Biochemist: The target is a secreted protein or lipoprotein, possibly just one domain of it, and the site combines helices, strands and loops. The binder is a nanobody, numbered sequentially rather than by an antibody scheme.

The target's sequence is MAGAGACDAGNTGQEPSPTTSVSVSTPSQDPRGAAEGAALDVYRGMWAAYAKAGLTANPDEPDLSRFASDGALKTLRNGLATYRSKKQVLKGKYVLDPQATDVALNASPATVTVTDCIDDSAFLVYNLAGKPINDVPGGRRSARATVTDLEAGGWKVTGFGVQDVGSC

The starting nanobody is EVQLVESGGGLVQTGDSLRLSCAASGSISSSDSMAWFRQAPGKQRELVARVFSNGDTEYADFAKVRFTISRDTAKQTVYLQMSSLRPEDTAVYYCAVIGMFGDYWGQGTQVTVSS

This is the structural model for those sequences.
């Protein structure tokens, strides 16, 4: 999305050569909006990575650490390791509706809070023989995540909490 | 890993009451719910009652009047009070902890209601 602000990017034209990755999102005139967009992308990426890892119950799926770190990464890896020990895999998808609800660019490091109502009713568990073992219906769960701009790693989900079914 | 241990099952007569207990070892997330399921021979396992993390409850129709679920969060224990038992309540009763990152199930406790 770096070039989406093309209509406003050319107003001064002072930098003929783009710098490297540090200025990828351009000197945005809306740094709050840029942070929100990055955080929402990373948040969605984390759940997609978890769903991908779930297909083989692989806690070492590389995409997990691309989008998550710290407590968030630990939580996801622990969940997958548990499914692997039970010889179970996960198939399907989450339905997400996330919002960025608090942007703290002056924090060190900068953070964005993401809230969501995750519907996991179509994200199902199977044994290795392909038999469904979904005795308990999923549903809509309130979620809150902290997305952090890590100096070396960029934006990643560093922590999240999810409430019980029916919480949203 | 969470392990669940059910107790309180047994052989009783029609009209009797029984109280099932289930204690969890290991840490349960405060956002997880706890539930009782049952399975009669040759039938699919079915929900009896569920208590959500906020204290709300859900009951199967057959349980709505005669059974009460409760939990002790400090002890990580869920209870099922069963009253006015009938022969059709005969089943293995399973305790469950239900979470986004996995469900945990007990080994079950037999309840047999003689006519």
């Amino acid at each position: 999305m770096a070039g989406a602000g093309a209509c406003d990017a050319g107003n001064t034209g002072q930098e003929p050569s783009p710098t490297t990755s540090v200025s990828v999102s351009t000197p945005s005139q809306d740094p709050r909006g840029a942070a929100e967009g990055a955080a929402l992308d990373v948040y969605r990426g984390m759940w997609a990575a978890y769903a991908k890892a779930g297909l083989t119950a692989n806690p070492d799926e590389p995409d997990l650490s691309r989008f998550a770190s710290d407590g968030a990464l630990k939580t996801l890896r622990n969940g997958l390791a548990t499914y692997r020990s039970k010889k179970q895999v996960l198939k399907g998808k989450y339905v997400l509706d996330p919002q960025a609800t608090d942007v703290a660019l002056n924090a060190s490091p900068a953070t964005v809070t993401v809230t969501d109502c995750i519907d996991d009713s179509a994200f199902l568990v199977y044994n290795l023989a392909g038999k469904p073992i979904n005795d308990v219906p999923g549903g809509r769960r309130s979620a809150r995540a902290t997305v952090t701009d890590l100096e070396a790693g960029g934006w990643k989900v560093t922590g999240f909490g999810v409430q019980d079914v029916g919480s949203c | 890993e969470v392990q669940l241990v059910e107790s309180g099952g047994g052989l009783v007569q029609t009209g009797d009451s029984l109280r099932l207990s289930c204690a969890a070892s290991g840490s349960i997330s405060s956002s997880d719910s706890m539930a009782w399921f049952r399975q009669a021979p040759g039938k699919q396992r079915e929900l009896v009652a569920r208590v959500f993390s906020n204290g709300d409850t859900e009951y199967a129709d057959f349980a709505k009047v005669r059974f009460t679920i409760s939990r002790d969060t400090a002890k990580q224990t869920v209870y099922l009070q069963m009253s006015s038992l009938r022969p059709e309540d005969t089943a293995v009763y399973y305790c469950a902890v239900i979470g986004m990152f996995g469900d945990y199930w007990g080994q079950g406790t037999q309840v047999t209601v003689s006519s």

How do they meet?

Structural biologist: Nothing here comes from an assay; every structure and every effect on binding is computed. The binder's CDR3 puts M100 and F101 against a largely hydrophobic patch around target W47. CDR1 and CDR2 meet target residues V162 to D164, and the framework reaches target D135 and V136. Swaps are made on the template, the best design so far.

Biochemist: Does binding survive S31P+F52L+F101Y intact?

Structural biologist: No, it is predicted to weaken sharply, with no reliable placement on the target. In the template, S31 hydrogen-bonds to the backbone of target V162, F52 rests against target D164, and F101 nestles among target W47, Y50, T75, L76 and F160. With all three changed, no single swap can be blamed.

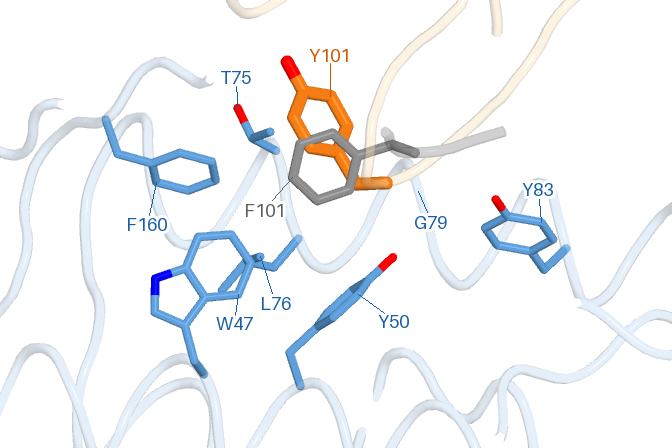
F101Y near target W47, Y50 and F160, with the old side chain gray, the new one orange and target residues blue. Only one of the repeated predictions is pictured each time, with dashes for its possible hydrogen bonds; some don't hold up in repeat predictions, and the text doesn't count them.

Biochemist: Does S31Y+S33H+R50Y improve affinity?

Structural biologist: No, predicted affinity drops steeply, and the docking is uncertain. Binder R50 loses the charge for its salt bridge with target D164, while rings replace two small serines nearby. Lost charge or crowding could be responsible.

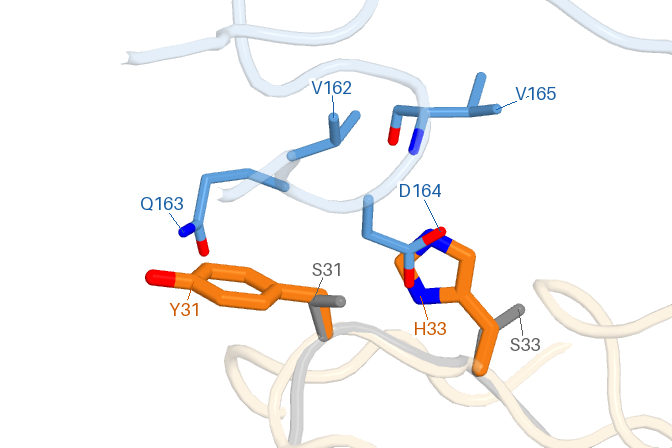
S31Y+S33H overlaid on the template's pose, beside target V162 to V165.

Biochemist: Is the F101L variant a stronger or weaker binder than the template?

Structural biologist: Weaker, by prediction, and its position is unresolved. Leucine is still hydrophobic, but probably cannot match the broad ring's contact with target W47, Y50 and F160.

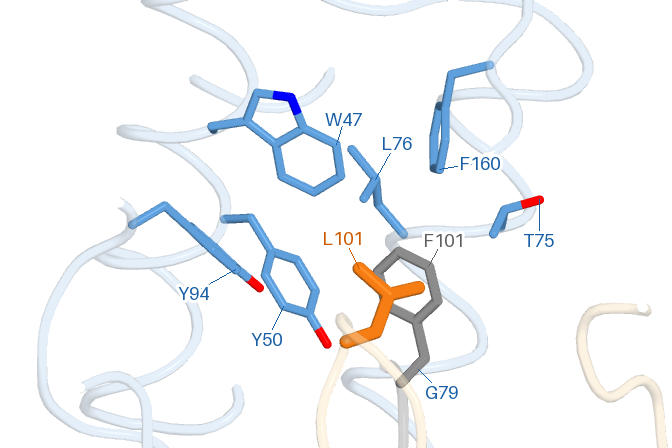
F101L among target W47, Y50, L76 and F160.

Biochemist: Does F101Y alone show enhanced affinity?

Structural biologist: No, computed affinity is greatly diminished, without a dependable binding mode. The only addition is a hydroxyl, which may lack room or a partner among the ring's mostly nonpolar neighbours. This swap could suffice to explain the first step.

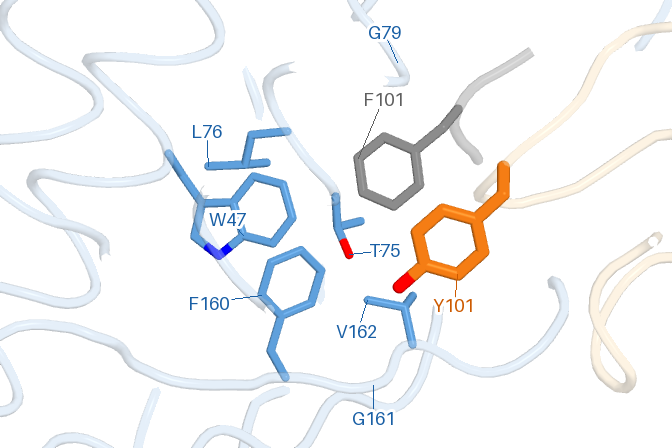
F101Y overlaid on the template's pose, near target W47, L76 and F160.

Biochemist: Does F101R+G102E+Y104L bind more tightly or more loosely?

Structural biologist: Far more loosely, the prediction says, and no clear arrangement emerges. Charges replace both the binder's ring at 101 and G102, whose backbone bonds to target Y83. Binder Y104 only grazes target T82 and K86, so I suspect the charges, though neither is isolated.

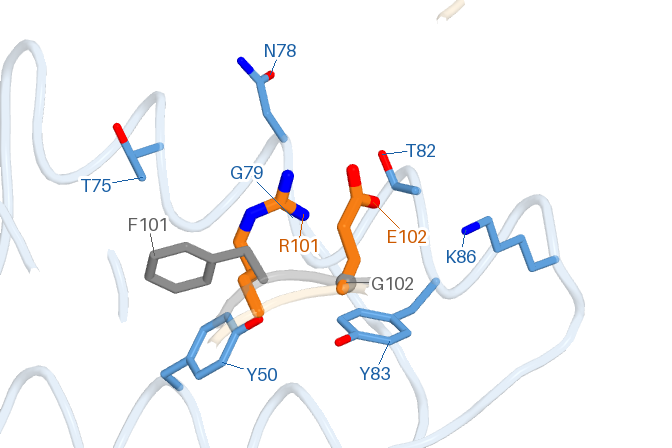
F101R+G102E overlaid on the template's pose, near target Y50, T82 and Y83.

Biochemist: Does S31Q+R50Y+G102W bind less well?

Structural biologist: Yes, much less well in the model, which cannot place it with confidence. The binder again gives up its salt bridge to target D164, and tryptophan may not fit where glycine approaches target Y83.

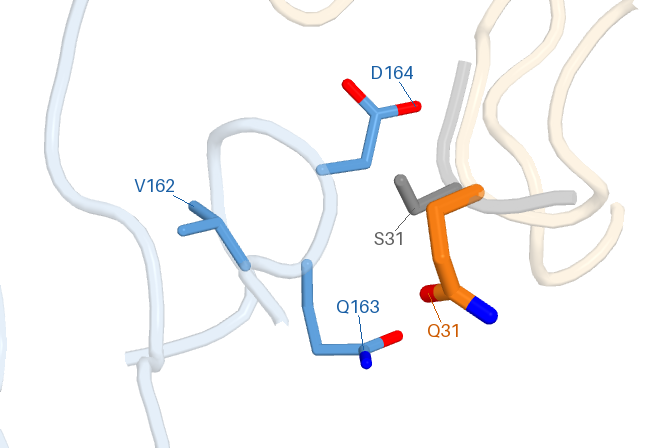
S31Q overlaid on the template's pose, beside target V162, Q163 and D164.

Biochemist: Does binding survive S31T+S33T+F101W intact?

Structural biologist: No, it is expected to weaken badly, and the complex is ill-defined. The threonines keep hydroxyls near target V162 and D164 but add branching, and tryptophan may overfill the space beside target W47. Their effects cannot be separated.

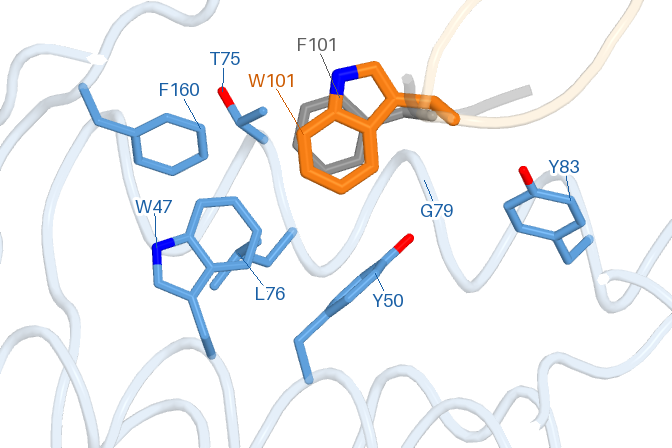
F101W among target W47, Y50, Y83 and F160.

Biochemist: Does M100F+D103N+Y104I improve affinity?

Structural biologist: Yes, predicted affinity improves, and this becomes the template. Binder F100 keeps methionine's contacts with target W47, Y94, I118, R141 and V162, and adds D120. Binder N103 trades a backbone bond to target K86 for a hydrogen bond to target D135, an acid that aspartate would tend to repel. Binder I104 makes no lasting contact. For now, the credit belongs to the combination.

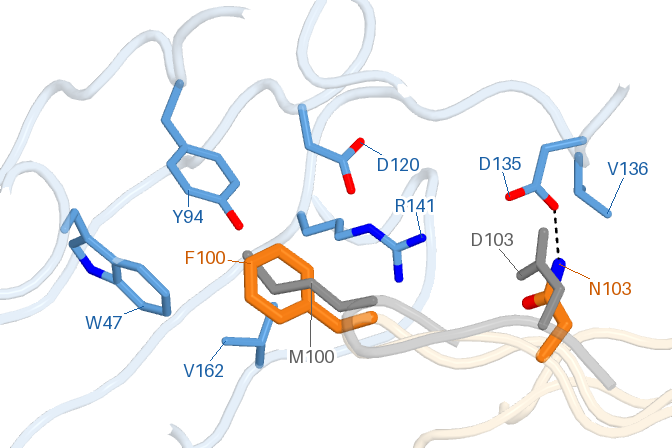
M100F+D103N with target W47, Y94, D135 and R141.

Biochemist: Is F100Y stronger or weaker than that template?

Structural biologist: Much weaker, as modelled, with no trustworthy pose. The ring at 100 is surrounded by target residues including W47, I118 and V162, and an added hydroxyl may be too bulky or too polar there.

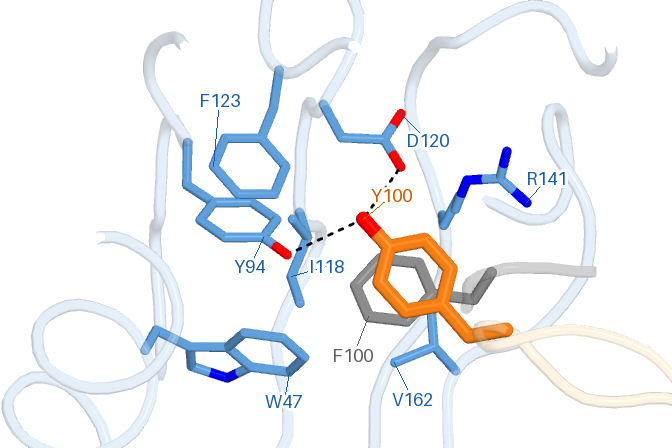
F100Y near target W47, Y94, I118 and D120.

Biochemist: Does S33N show enhanced affinity?

Structural biologist: No, it is predicted to be diminished. Binder S33 bonds to target D164 through its backbone. Asparagine hydrogen-bonds to that aspartate and presses against it, but binder R50 loses its salt bridge there. The new contact seems to displace a more valuable one.

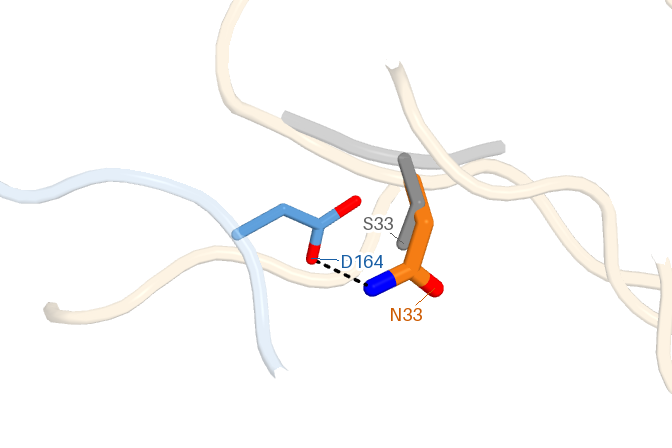
S33N beside target D164.

Biochemist: Does F100M bind more tightly or more loosely?

Structural biologist: Far more tightly, by computation, so it is the new template, retaining D103N+Y104I. Methionine keeps the ring's contacts except target D120 and adds a backbone bond to target Y94. Binder I98 lets go of target V136, but binder S31 gains bonds to the backbone of target V162 and D164, and binder V2 bonds to target T82. The flexible side chain may let the whole nanobody seat better. The earlier gain apparently comes despite M100F.

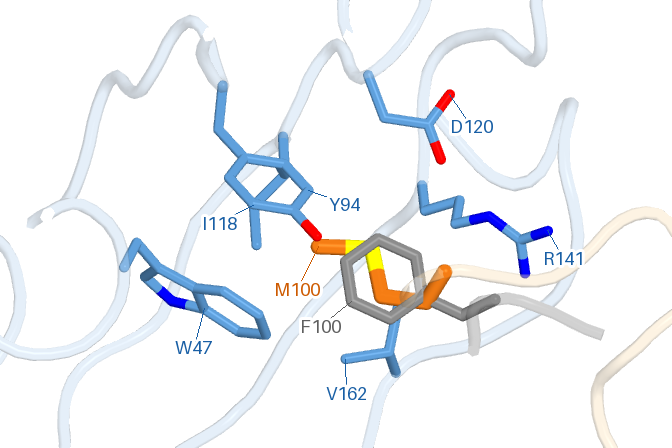
F100M among target W47, Y94, I118 and V162.

Biochemist: Does S31A+S53D+I98Y bind less well?

Structural biologist: Yes, far less well in the prediction, and its orientation is uncertain. Alanine removes the hydroxyl of binder S31. Binder S53 hydrogen-bonds to target D164, so aspartate there would set acid against acid. Tyrosine might also disturb binder I98's backbone bond to target R141.

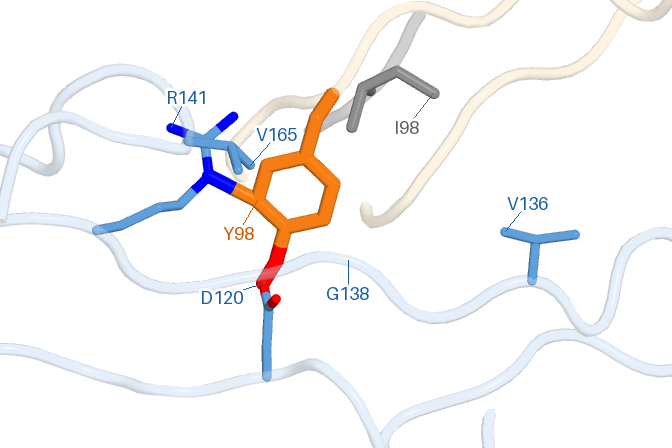
I98Y near target D120, V136 and R141.

Biochemist: Does binding survive N103A intact?

Structural biologist: No, modelled binding weakens greatly. Binder N103 hydrogen-bonds to target D135 and the backbone of target V136. Alanine loses these, keeping the backbone bond to target Y83 and touching target N134. Despite new bonds elsewhere, binder D32 loses its salt bridge to target R141, and binder R50 ends up near that like charge. The amide seems to hold the wider interface in register.

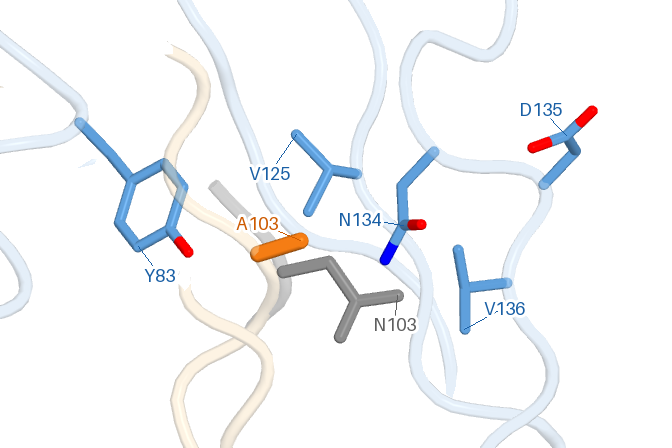
N103A near target Y83, N134, D135 and V136.

Biochemist: Does S31Y+S53K+G102F improve affinity?

Structural biologist: No, expected affinity falls a long way, and no convincing complex forms. Lysine might complement target D164, but these swaps put bulk at three small binder residues that hydrogen-bond to target V162, D164 and Y83. Crowding is plausible.

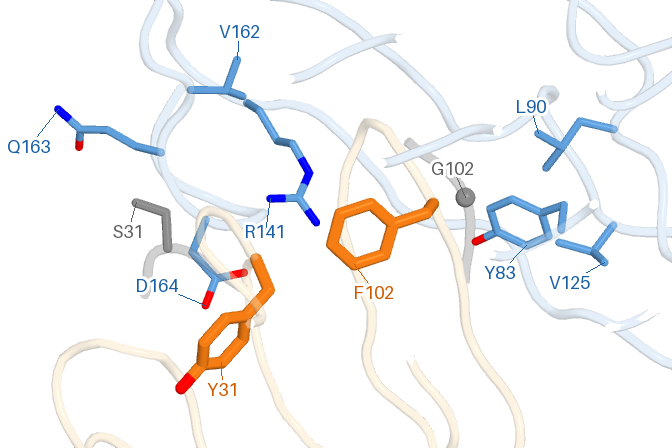
G102F+S31Y overlaid on the template's pose, near target Y83, V162 and D164.

Biochemist: Is S33K+M100I+I104K stronger or weaker?

Structural biologist: Much weaker, by prediction, with the placement in doubt. Lysines replace binder S33, which bonds to target D164, and I104, which now leans on target T82. Branched isoleucine may also follow methionine's path beside target W47 poorly. Any of these could matter.

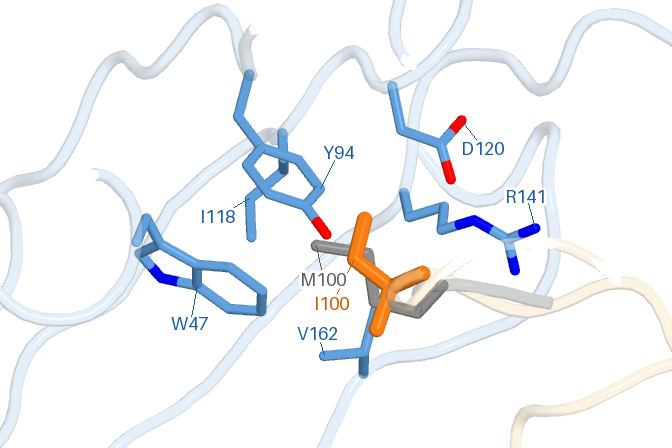
M100I among target W47, Y94, I118 and V162.

Biochemist: Does S31L+S33Q+G99D show enhanced affinity?

Structural biologist: No, computed affinity is sharply diminished, and the binding geometry is unclear. The binder loses serine hydroxyls facing target V162 and D164. Its G99 only brushes target D120 and R141, so aspartate there would meet both charges, with uncertain effect.

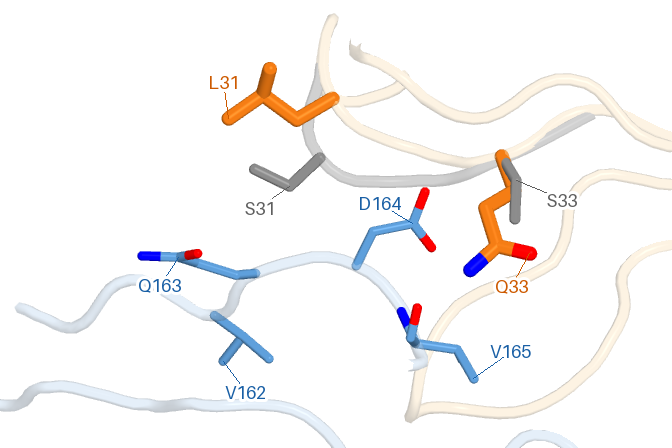
S31L+S33Q overlaid on the template's pose, beside target V162 to V165.

Biochemist: Does I104V bind more tightly or more loosely?

Structural biologist: Far more loosely, the model says. Valine gives up isoleucine's contact with target T82 and only skims target K86. Binder R45 gains a salt bridge to target D135, but binder D32 loses its bridge to target R141, and binder S31 and S53 lose bonds to target D164. The nanobody may shift, though the local contacts hardly explain so large an effect from one methyl group.

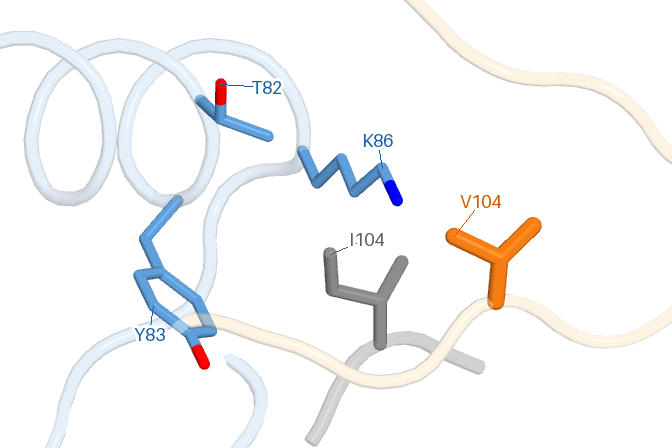
I104V near target T82, Y83 and K86.

Biochemist: Does S31M+R50F+S53T bind less well?

Structural biologist: Yes, it is predicted to bind far less well, and cannot be positioned reliably. The binder loses S31's hydroxyl and R50's salt bridge, and gains a branch at 53, all around target D164. That polar cluster probably suffers.

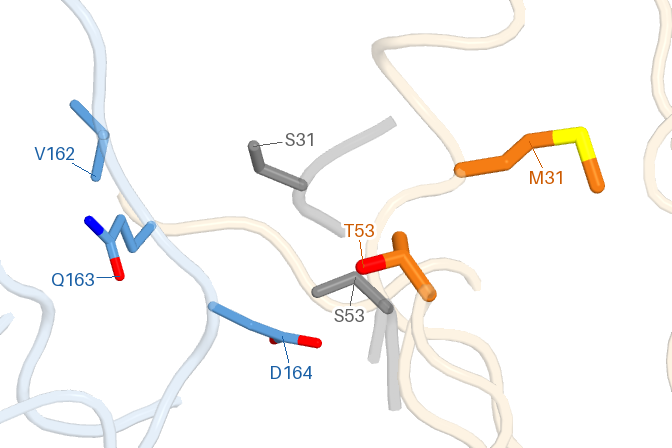
S31M+S53T overlaid on the template's pose, beside target V162, Q163 and D164.

Biochemist: Which design is best overall?

Structural biologist: The one carrying D103N+Y104I, which is predicted to bind far better than the start and has a confidently modelled interface.

Its sequence is EVQLVESGGGLVQTGDSLRLSCAASGSISSSDSMAWFRQAPGKQRELVARVFSNGDTEYADFAKVRFTISRDTAKQTVYLQMSSLRPEDTAVYYCAVIGMFGNIWGQGTQVTVSS

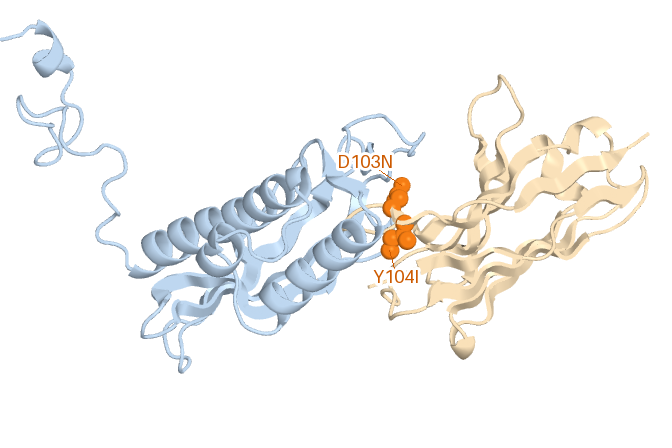
The final complex, with the target pale blue, the binder pale orange and side chains that differ from the start as orange spheres.

Biochemist: What does this target want from a binder?

Structural biologist: The predictions favor flexible methionine at binder position 100 and phenylalanine at 101, against the hydrophobic patch around target W47. They favor asparagine at 103, bonding to target D135 and V136, and isoleucine at 104, against target T82. The binder's polar support comes from S31, S33, S53 and R50 around target D164, and from D32 paired with target R141.

They disfavor rings at 100, leucine or tyrosine at 101, shorter side chains at 103 or 104, and asparagine at 33. Keeping binder S31, R50, S53 and G102 also looks prudent, though those are only ever changed alongside other swaps.